Designing an antibody against a DUF3826 protein

The target is a DUF3826 domain-containing protein from Bacteroides acidifaciens. The site spans two helical stretches and their adjoining loops, and is rich in glutamate.

Target sequence: MKGLRRVLTEEQIEQILDKYTVGKVAFTLKGYQAIVPNMTEEETAFVLEQLKLAREQAIDYKNMKQISAVFEIYKTKCEQYFNEHGRNWRQMFKDYVNKRNAEKKAQGKKK

Starting antibody Fv: VH: EVQLVESGGGLVQPGGSLRLSCAASGFTFNNYQMHWVRQAPGKGLEWVAYISTNNGKIYYADSVKGRFTISADTSKNTAYLQMNSLRAEDTAVYYCARRGRKSYDSGKYDDYWGQGTLVTVSS VL: DIQMTQSPSSLSASVGDRVTITCRASQSIISMVAWYQQKPGKAPKLLIYSASRLESGVPSRFSGSRSGTDFTLTISSLQPEDFATYYCQQYLSPPFTFGQGTKVEIK

Predicted starting complex, target first:
Amino acid sequence: MKGLRRVLTEEQIEQILDKYTVGKVAFTLKGYQAIVPNMTEEETAFVLEQLKLAREQAIDYKNMKQISAVFEIYKTKCEQYFNEHGRNWRQMFKDYVNKRNAEKKAQGKKK
Amino acid sequence: EVQLVESGGGLVQPGGSLRLSCAASGFTFNNYQMHWVRQAPGKGLEWVAYISTNNGKIYYADSVKGRFTISADTSKNTAYLQMNSLRAEDTAVYYCARRGRKSYDSGKYDDYWGQGTLVTVSS
Amino acid sequence: DIQMTQSPSSLSASVGDRVTITCRASQSIISMVAWYQQKPGKAPKLLIYSASRLESGVPSRFSGSRSGTDFTLTISSLQPEDFATYYCQQYLSPPFTFGQGTKVEIK
């Protein structure tokens, strides 16, 4: 961010940060949808609420490390929510990783 | 044809113990949230405890922490509430309830209650 | 802990009346509110979940709405079988607290 301030106006810097944080919300939600089997509208609404709060808090920070740290706080809250509402986060994540590893092996064996 | 049946209620003196059972039938008991909710005579509903058979997480109302223990035996399709150090204010009808969705794809909510079992704590 | 403040504690109404019951959450709960009906000697019956979604088999005269942390149960035309006690419950996070209830009585 320091180098961007030398080249860009404050308004331009804020637009870049806004775009990154919106993209982070969309990317993170897609990740949850891939991990959580048949993710419900209620579960989606909770995750979106947490990601919106993360985005609002992260807007005040000037670098990607600080922005990512804010999102990690809300990641913990989402995991707790899923466990409070009948999911098993550890198992879902484990299943997701195993599925991705199997897909990578299948692609590597295509030849 | 989901059915929940509570049992184990009765009269007990202050400081005594009771174990309530909630026998479930009509569904597969493998990914499920069980609640205990109580209602004192003439009073409103009070949430008491929760257990998930999926992840083992357990939560209690502050009014019962340290005195009550919720558990489940998935092989018997039964949840339990062990109540120790009972007080007069624990006098209530105790309901067990299953809350969750019948199918995550359909979005339909699945909410079943037993008929309750009365616990009376009196000298 | 999230508190649910329900009002009124009781009301009297006639068949055909429009009845409105409200709950206010002490903090944001999104739409994670359920409404229950309970008749004497019976277990509670779920009417509304997700603030506004009708449970299967519940008559369409029942509706729910949300405005911020304020939640409303409405019965558009009260029927004889609707005289009961109604409870809201938040189910966002434990403890899953109930409102204190609203008794709907025949006038």
């Amino acid at each position: 961010m320091k180098g961007l301030r030398r080249v860009l106006t404050e308004e331009q810097i804020e637009q870049i940060l806004d775009k990154y944080t919106v993209g982070k919300v969309a990317f993170t939600l897609k990740g949850y949808q891939a991990i959580v089997p048949n993710m419900t509208e209620e579960e989606t609404a909770f995750v979106l609420e947490q990601l919106k709060l993360a985005r609002e808090q992260a807007i005040d920070y000037k670098n990607m490390k600080q922005i990512s740290a804010v999102f990690e706080i809300y990641k913990t809250k989402c995991e707790q929510y899923f466990n409070e509402h009948g999911r098993n986060w550890r198992q879902m994540f484990k299943d997701y990783v195993n599925k991705r590893n199997a897909e990578k092996k299948a692609q590597g064996k295509k030849k | 044809e989901v059915q929940l049946v509570e049992s184990g209620g009765g009269l007990v003196q202050p400081g005594g113990s009771l174990r309530l059972s909630c026998a479930a039938s009509g569904f597969t008991f493998n990914n499920y949230q069980m609640h205990w909710v109580r209602q004192a005579p003439g009073k409103g509903l009070e949430w008491v405890a929760y257990i998930s058979t999926n992840n083992g997480k357990i939560y209690y109302a502050d009014s019962v922490k340290g005195r009550f223990t919720i558990s489940a035996d998935t092989s018997k399709n039964t949840a339990y509430l062990q109540m120790n150090s009972l007080r007069a204010e624990d006098t209530a009808v105790y309901y067990c309830a299953r809350r969750g969705r019948k199918s995550y794809d359909s979005g339909k909510y699945d909410d079943y209650w037993g008929q309750g079992t009365l616990v009376t704590v009196s000298s | 802990d999230i508190q649910m403040t329900q009002s009124p504690s009781s009301l009297s109404a006639s068949v055909g009346d429009r009845v409105t019951i409200t709950c206010r959450a002490s903090q944001s709960i999104i739409s994670m509110v359920a409404w229950y009906q309970q008749k004497p000697g019976k277990a509670p019956k779920l009417l509304i979940y997700s603030a506004s979604r009708l449970e299967s088999g519940v008559p369409s005269r029942f509706s729910g709405s949300r405005s911020g942390t304020d939640f409303t149960l409405t019965i558009s035309s009260l029927q004889p079988e609707d005289f009961a006690t109604y409870y809201c419950q938040q189910y966002l996070s434990p403890p899953f607290t109930f409102g204190q209830g609203t008794k709907v009585e025949i006038k």

All structures and binding changes here are computational predictions rather than experimental observations. Numbering is sequential along each chain, and residues not marked heavy or light belong to the target. Each trial is compared with the parent sequence, the best design so far.

1. Q: Heavy Y104 rests against target T40 and R87, and light I30 against A45, F46 and E49. What do heavy Y104V and light I30P do together? A: The pair is predicted to be harmful and is dropped. Valine only grazes N38, and proline loses A45. Reduced packing is a likely cause, though neither change is tested alone.

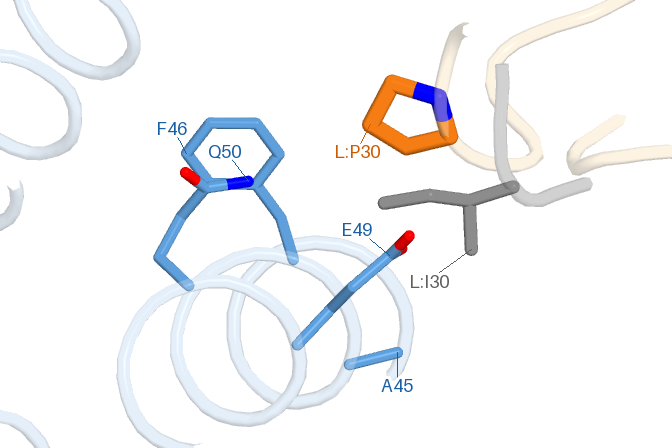
Light I30P, with the old side chain gray, the new one orange, and target A45, F46, E49 and Q50 blue. Dashes in these pictures mark polar contacts in a single prediction; the text follows the consensus of the predictions, so the two can differ.

2. Q: Heavy K57 lies against target N83. How does heavy K57R fare? A: It is predicted to be harmless but no better, so the parent sequence stays. Arginine keeps the contact, suggesting that either long, positive side chain serves.

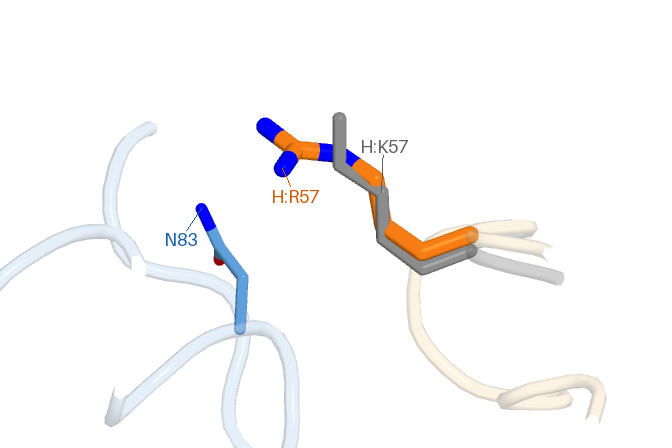
Heavy K57R beside target N83.

3. Q: Light L92 touches target F46, and its backbone hydrogen-bonds to H85. What comes of light L92I? A: This change is predicted to be helpful and enters the parent sequence. The contacts are the same and do not explain the gain; perhaps branching nearer the backbone improves the fit.

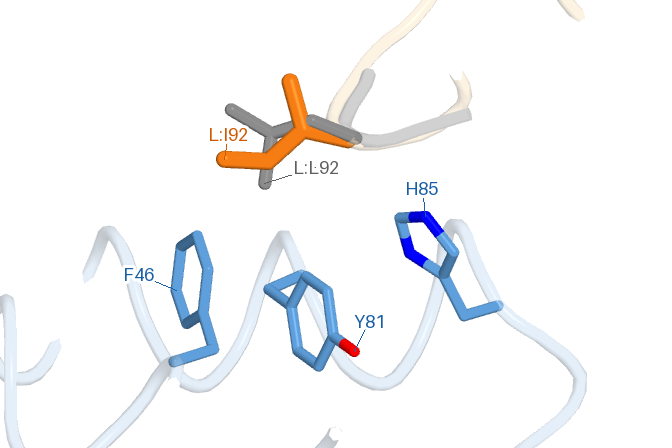
Light L92I with target F46, Y81 and H85.

4. Q: Light S50 hydrogen-bonds to target E42. What happens with light S50E? A: The change, predicted to be very harmful, is discarded. The new glutamate presses against E42, probably replacing a favorable bond with repulsion between negative charges.

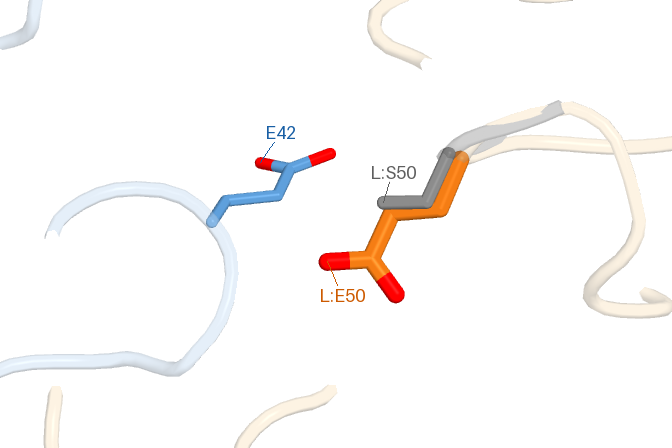
Light S50E beside target E42.

5. Q: Heavy Y59 rests on target E84, while light F96 brushes E84 and H85. What follows from heavy Y59R with light F96Q? A: Together they are predicted to be harmful, and neither is kept. Arginine forms a salt bridge with E84, and glutamine only brushes H85. Losing one or both aromatic rings may outweigh the new charge pair.

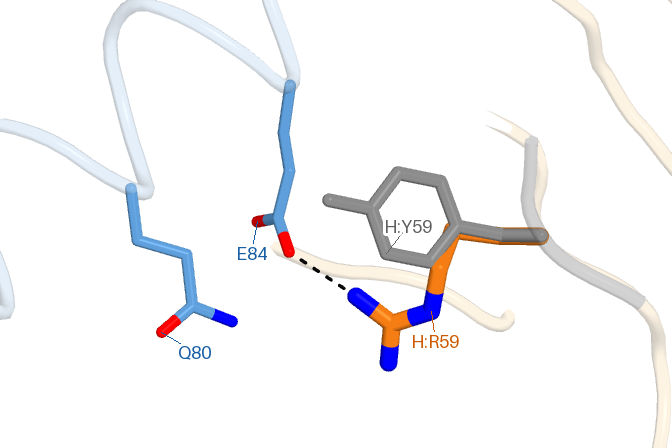
Heavy Y59R with target Q80 and E84.

6. Q: Heavy K57 touches target N83. Light Y91 lies against E42 and hydrogen-bonds to it, while its backbone bonds to H85. How do heavy K57T and light Y91T fare? A: The parent sequence stands, as the pair is predicted to be harmful. Heavy T57 scarcely reaches N83, and light T91 keeps only the backbone bond. Threonine may be too short at either position.

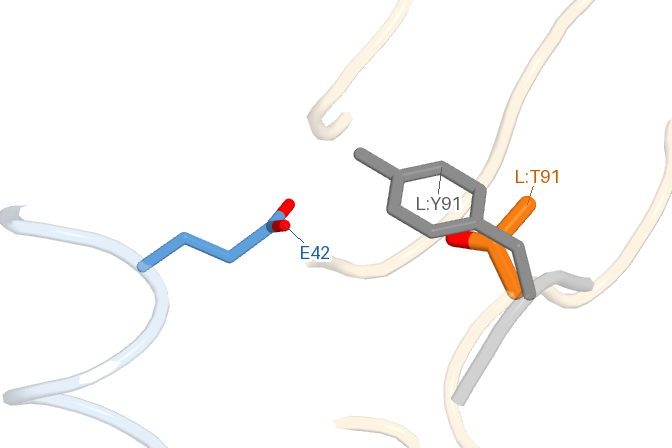
Light Y91T with target E42.

7. Q: Heavy N54 hydrogen-bonds to the backbone of target G86, and heavy D105 to N38. What about heavy N54K plus heavy D105Y? A: This combination is predicted to be very harmful and is dropped. Lysine finds no lasting contact, and tyrosine just skims N38. The lost hydrogen bonds probably matter, but their shares cannot be separated.

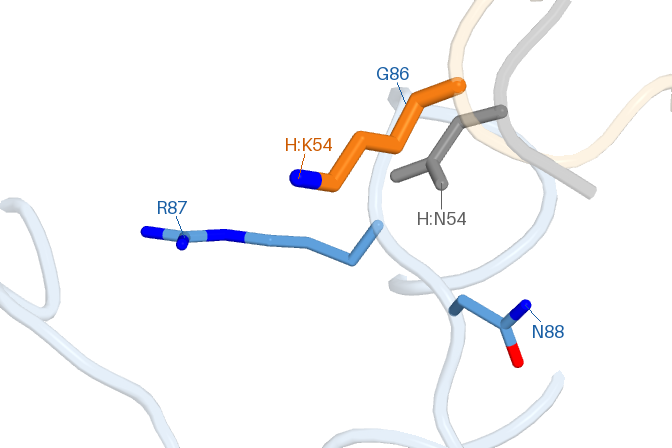
Heavy N54K with target G86, R87 and N88.

8. Q: Heavy Y109 has no consistent target contact; light I92 meets F46 and bonds through its backbone to H85. What do heavy Y109R and light I92N bring? A: They are predicted to be very harmful, so both are discarded. Arginine grazes E42, while asparagine loses the backbone bond and only skims F46, E84 and H85. A polar amide plausibly suits the hydrophobic F46 poorly, though either change could contribute.

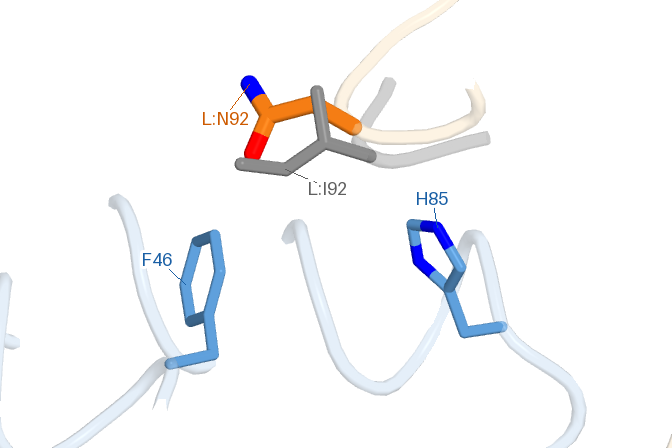
Light I92N with target F46 and H85.

9. Q: Light F96 makes glancing contact with target E84 and H85. How does light F96H compare? A: It is predicted to be harmful and is not kept. Histidine has no steady hold on the target, and heavy R101 shifts from T40 toward E43, H85 and G86. Phenylalanine may help position the neighboring antibody loops.

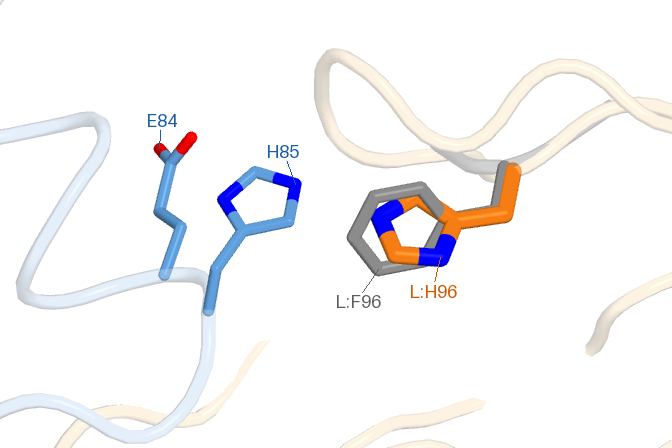
Light F96H with target E84 and H85.

10. Q: Heavy R101 touches target T40 and forms a salt bridge with E42; light M32 nestles against E42, F46 and Y81. What results from heavy R101Y and light M32F? A: The pair is predicted to be helpful, and both join the parent sequence. Tyrosine keeps T40 and hydrogen-bonds to E42, while phenylalanine keeps methionine's partners. Rigid rings may fill these spaces better, but neither change can take the credit alone.

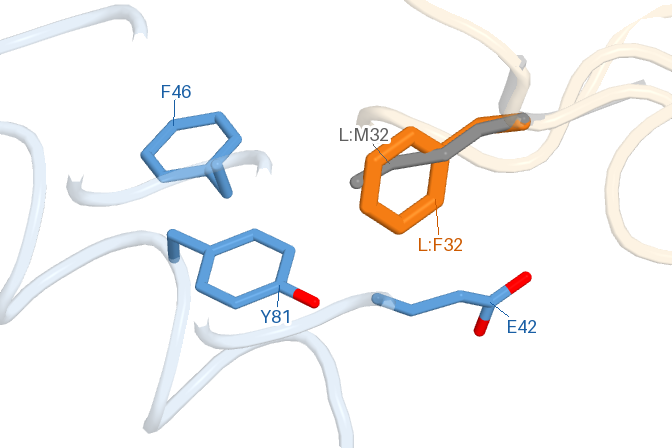
Light M32F with target E42, F46 and Y81.

11. Q: Heavy S52 just reaches target G86. What does heavy S52L do? A: The change is predicted to be harmless, without a gain, and is left out. Leucine settles against E84 and H85 while heavy Q33 loses G86, so the effects may cancel.

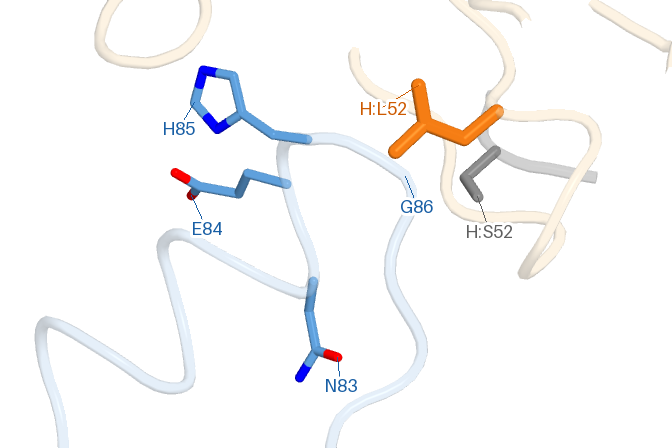
Heavy S52L with target N83, E84, H85 and G86.

12. Q: Heavy Y101 and light Y91 both hydrogen-bond to target E42, and also contact T40 and H85, respectively. What happens with heavy Y101L and light Y91F? A: Predicted to be harmful, the pair is dropped. Leucine moves to G86 and R87, and phenylalanine retains only its backbone bond to H85. Removing the hydroxyls that engage E42 is a likely cause, though neither change is isolated.

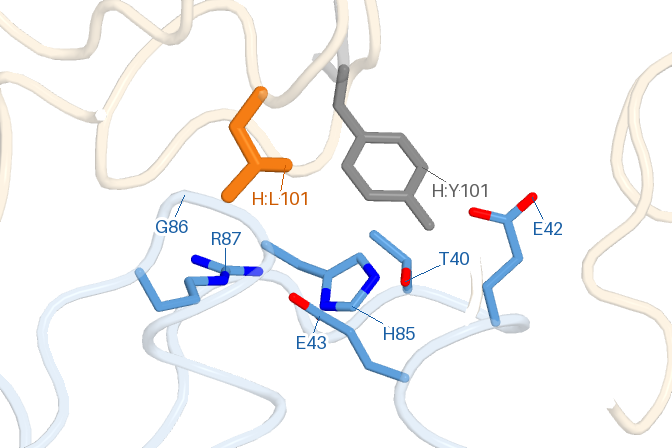
Heavy Y101L with target T40, E42, E43, H85, G86 and R87.

13. Q: Light R53 forms a salt bridge with target E41. What is the effect of light R53G? A: It is predicted to be harmless, about level with the parent sequence, which stays. Glycine loses touch with the target, suggesting that this bridge adds little overall.

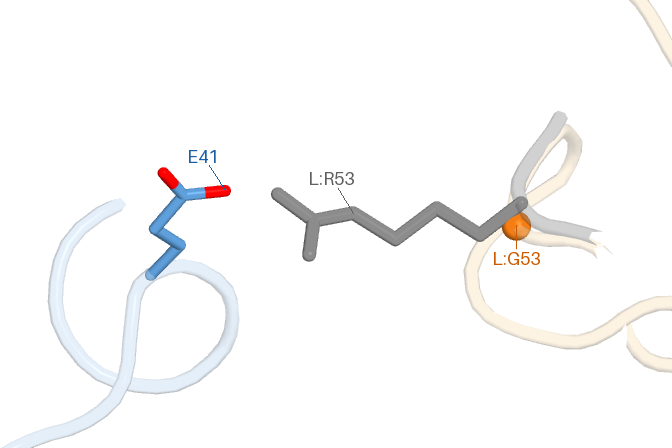
Light R53G with target E41.

14. Q: Light F96 still brushes target E84 and H85. How does light F96L fare? A: This change is predicted to be harmful and is discarded. Leucine makes no lasting target contact. Such faint contacts explain little, but with the histidine and glutamine results, this suggests a need for a large, nonpolar ring.

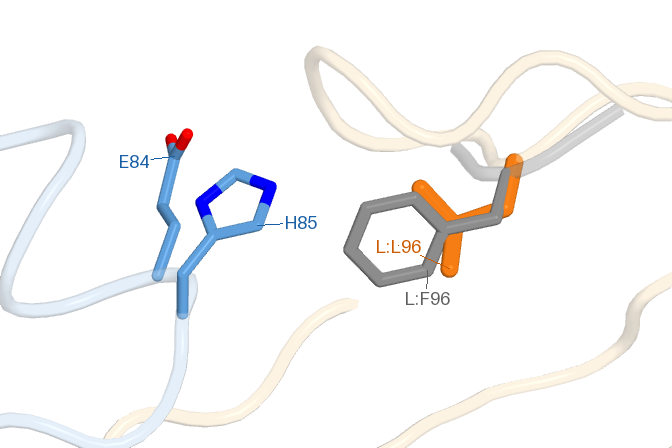
Light F96L with target E84 and H85.

15. Q: Heavy Y50 hydrogen-bonds to the backbone of target E84. What comes of heavy Y50F? A: The swap is predicted to be harmless but no improvement, and is not adopted. Phenylalanine leans on E84, while heavy Q33 and heavy Y59 gain hydrogen bonds to that residue, perhaps compensating for the missing hydroxyl.

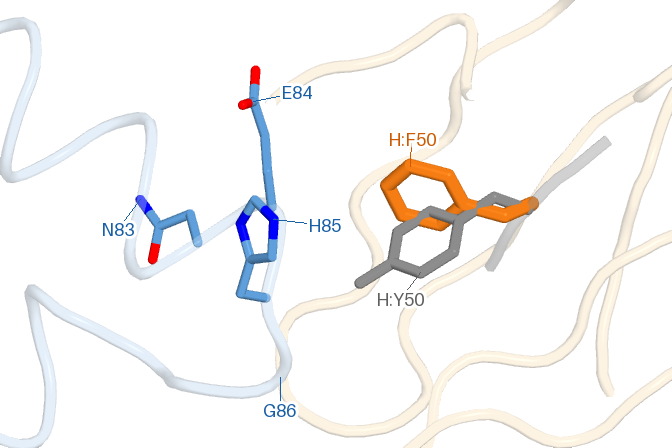
Heavy Y50F with target N83, E84, H85 and G86.

16. Q: Heavy Y109 now grazes target E42. What does heavy Y109R do alone? A: It is predicted to be harmless, with no benefit, so the parent sequence is unchanged. Arginine gains a salt bridge with E42, possibly offset by the cost of shedding water. This points to light I92N as the problem in trial 8, although the parent sequence differs.

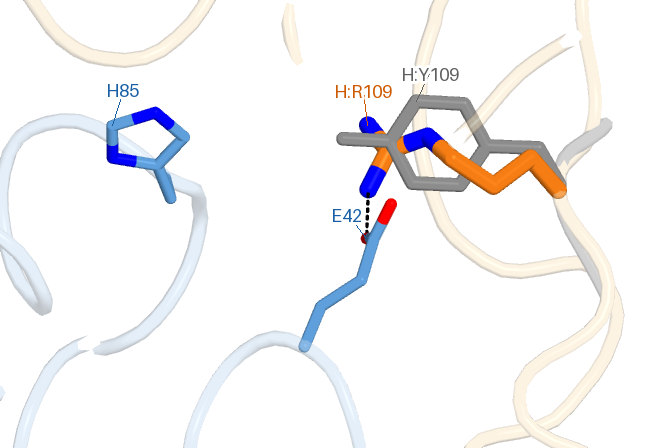
Heavy Y109R with target E42 and H85.

17. Q: Heavy Y50 still bonds to the backbone of target E84. What about heavy Y50R? A: The change is predicted to be very harmful and is dropped. Arginine keeps that bond, and heavy K57 loses N83, which hardly explains so large an effect. Since phenylalanine is tolerated, the position probably needs an uncharged ring more than the bond.

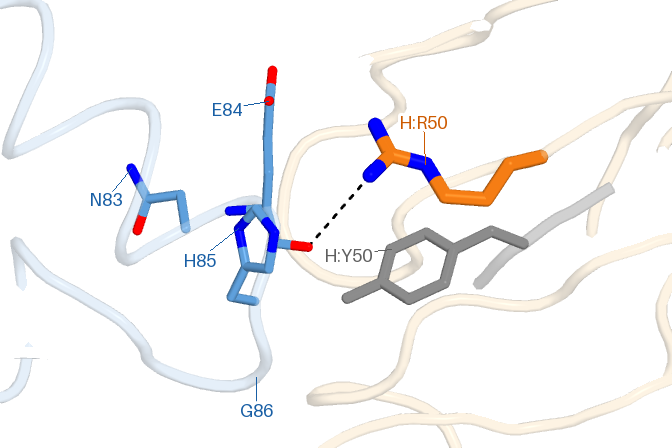
Heavy Y50R with target N83, E84, H85 and G86.

The best design carries light L92I, light M32F and heavy R101Y, and is predicted to be far better than the start.

Final sequence: VH: EVQLVESGGGLVQPGGSLRLSCAASGFTFNNYQMHWVRQAPGKGLEWVAYISTNNGKIYYADSVKGRFTISADTSKNTAYLQMNSLRAEDTAVYYCARRGYKSYDSGKYDDYWGQGTLVTVSS VL: DIQMTQSPSSLSASVGDRVTITCRASQSIISFVAWYQQKPGKAPKLLIYSASRLESGVPSRFSGSRSGTDFTLTISSLQPEDFATYYCQQYISPPFTFGQGTKVEIK

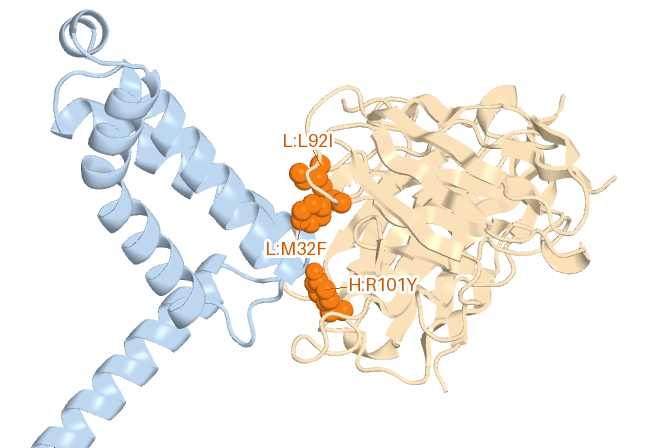
The final complex, with the target pale blue, the antibody pale orange, and side chains that differ from the start as orange spheres.

What does this target want from a binder? Around target F46, the predictions favor hydrophobic side chains: light I92, light I30 and light F32, with isoleucine at light 92 the only gain shown in isolation. Around target E42, they favor neutral hydroxyl donors at light S50, light Y91 and heavy Y101. Along the target's loops, the favored design places short hydrogen-bonding groups at heavy N54, heavy D105 and the untested heavy N55, with heavy Y104 against T40 and R87. Much of this evidence comes from paired changes.

Near target E84 and H85, the predictions favor tyrosine or phenylalanine at heavy 50 and phenylalanine at light 96. They argue against glutamate at light 50, arginine at heavy 50 and, probably, a polar residue at light 92. Although the site is acidic, no trial that adds a salt bridge improves predicted binding, so the predictions favor close packing and well-placed hydrogen bonds over extra positive charge.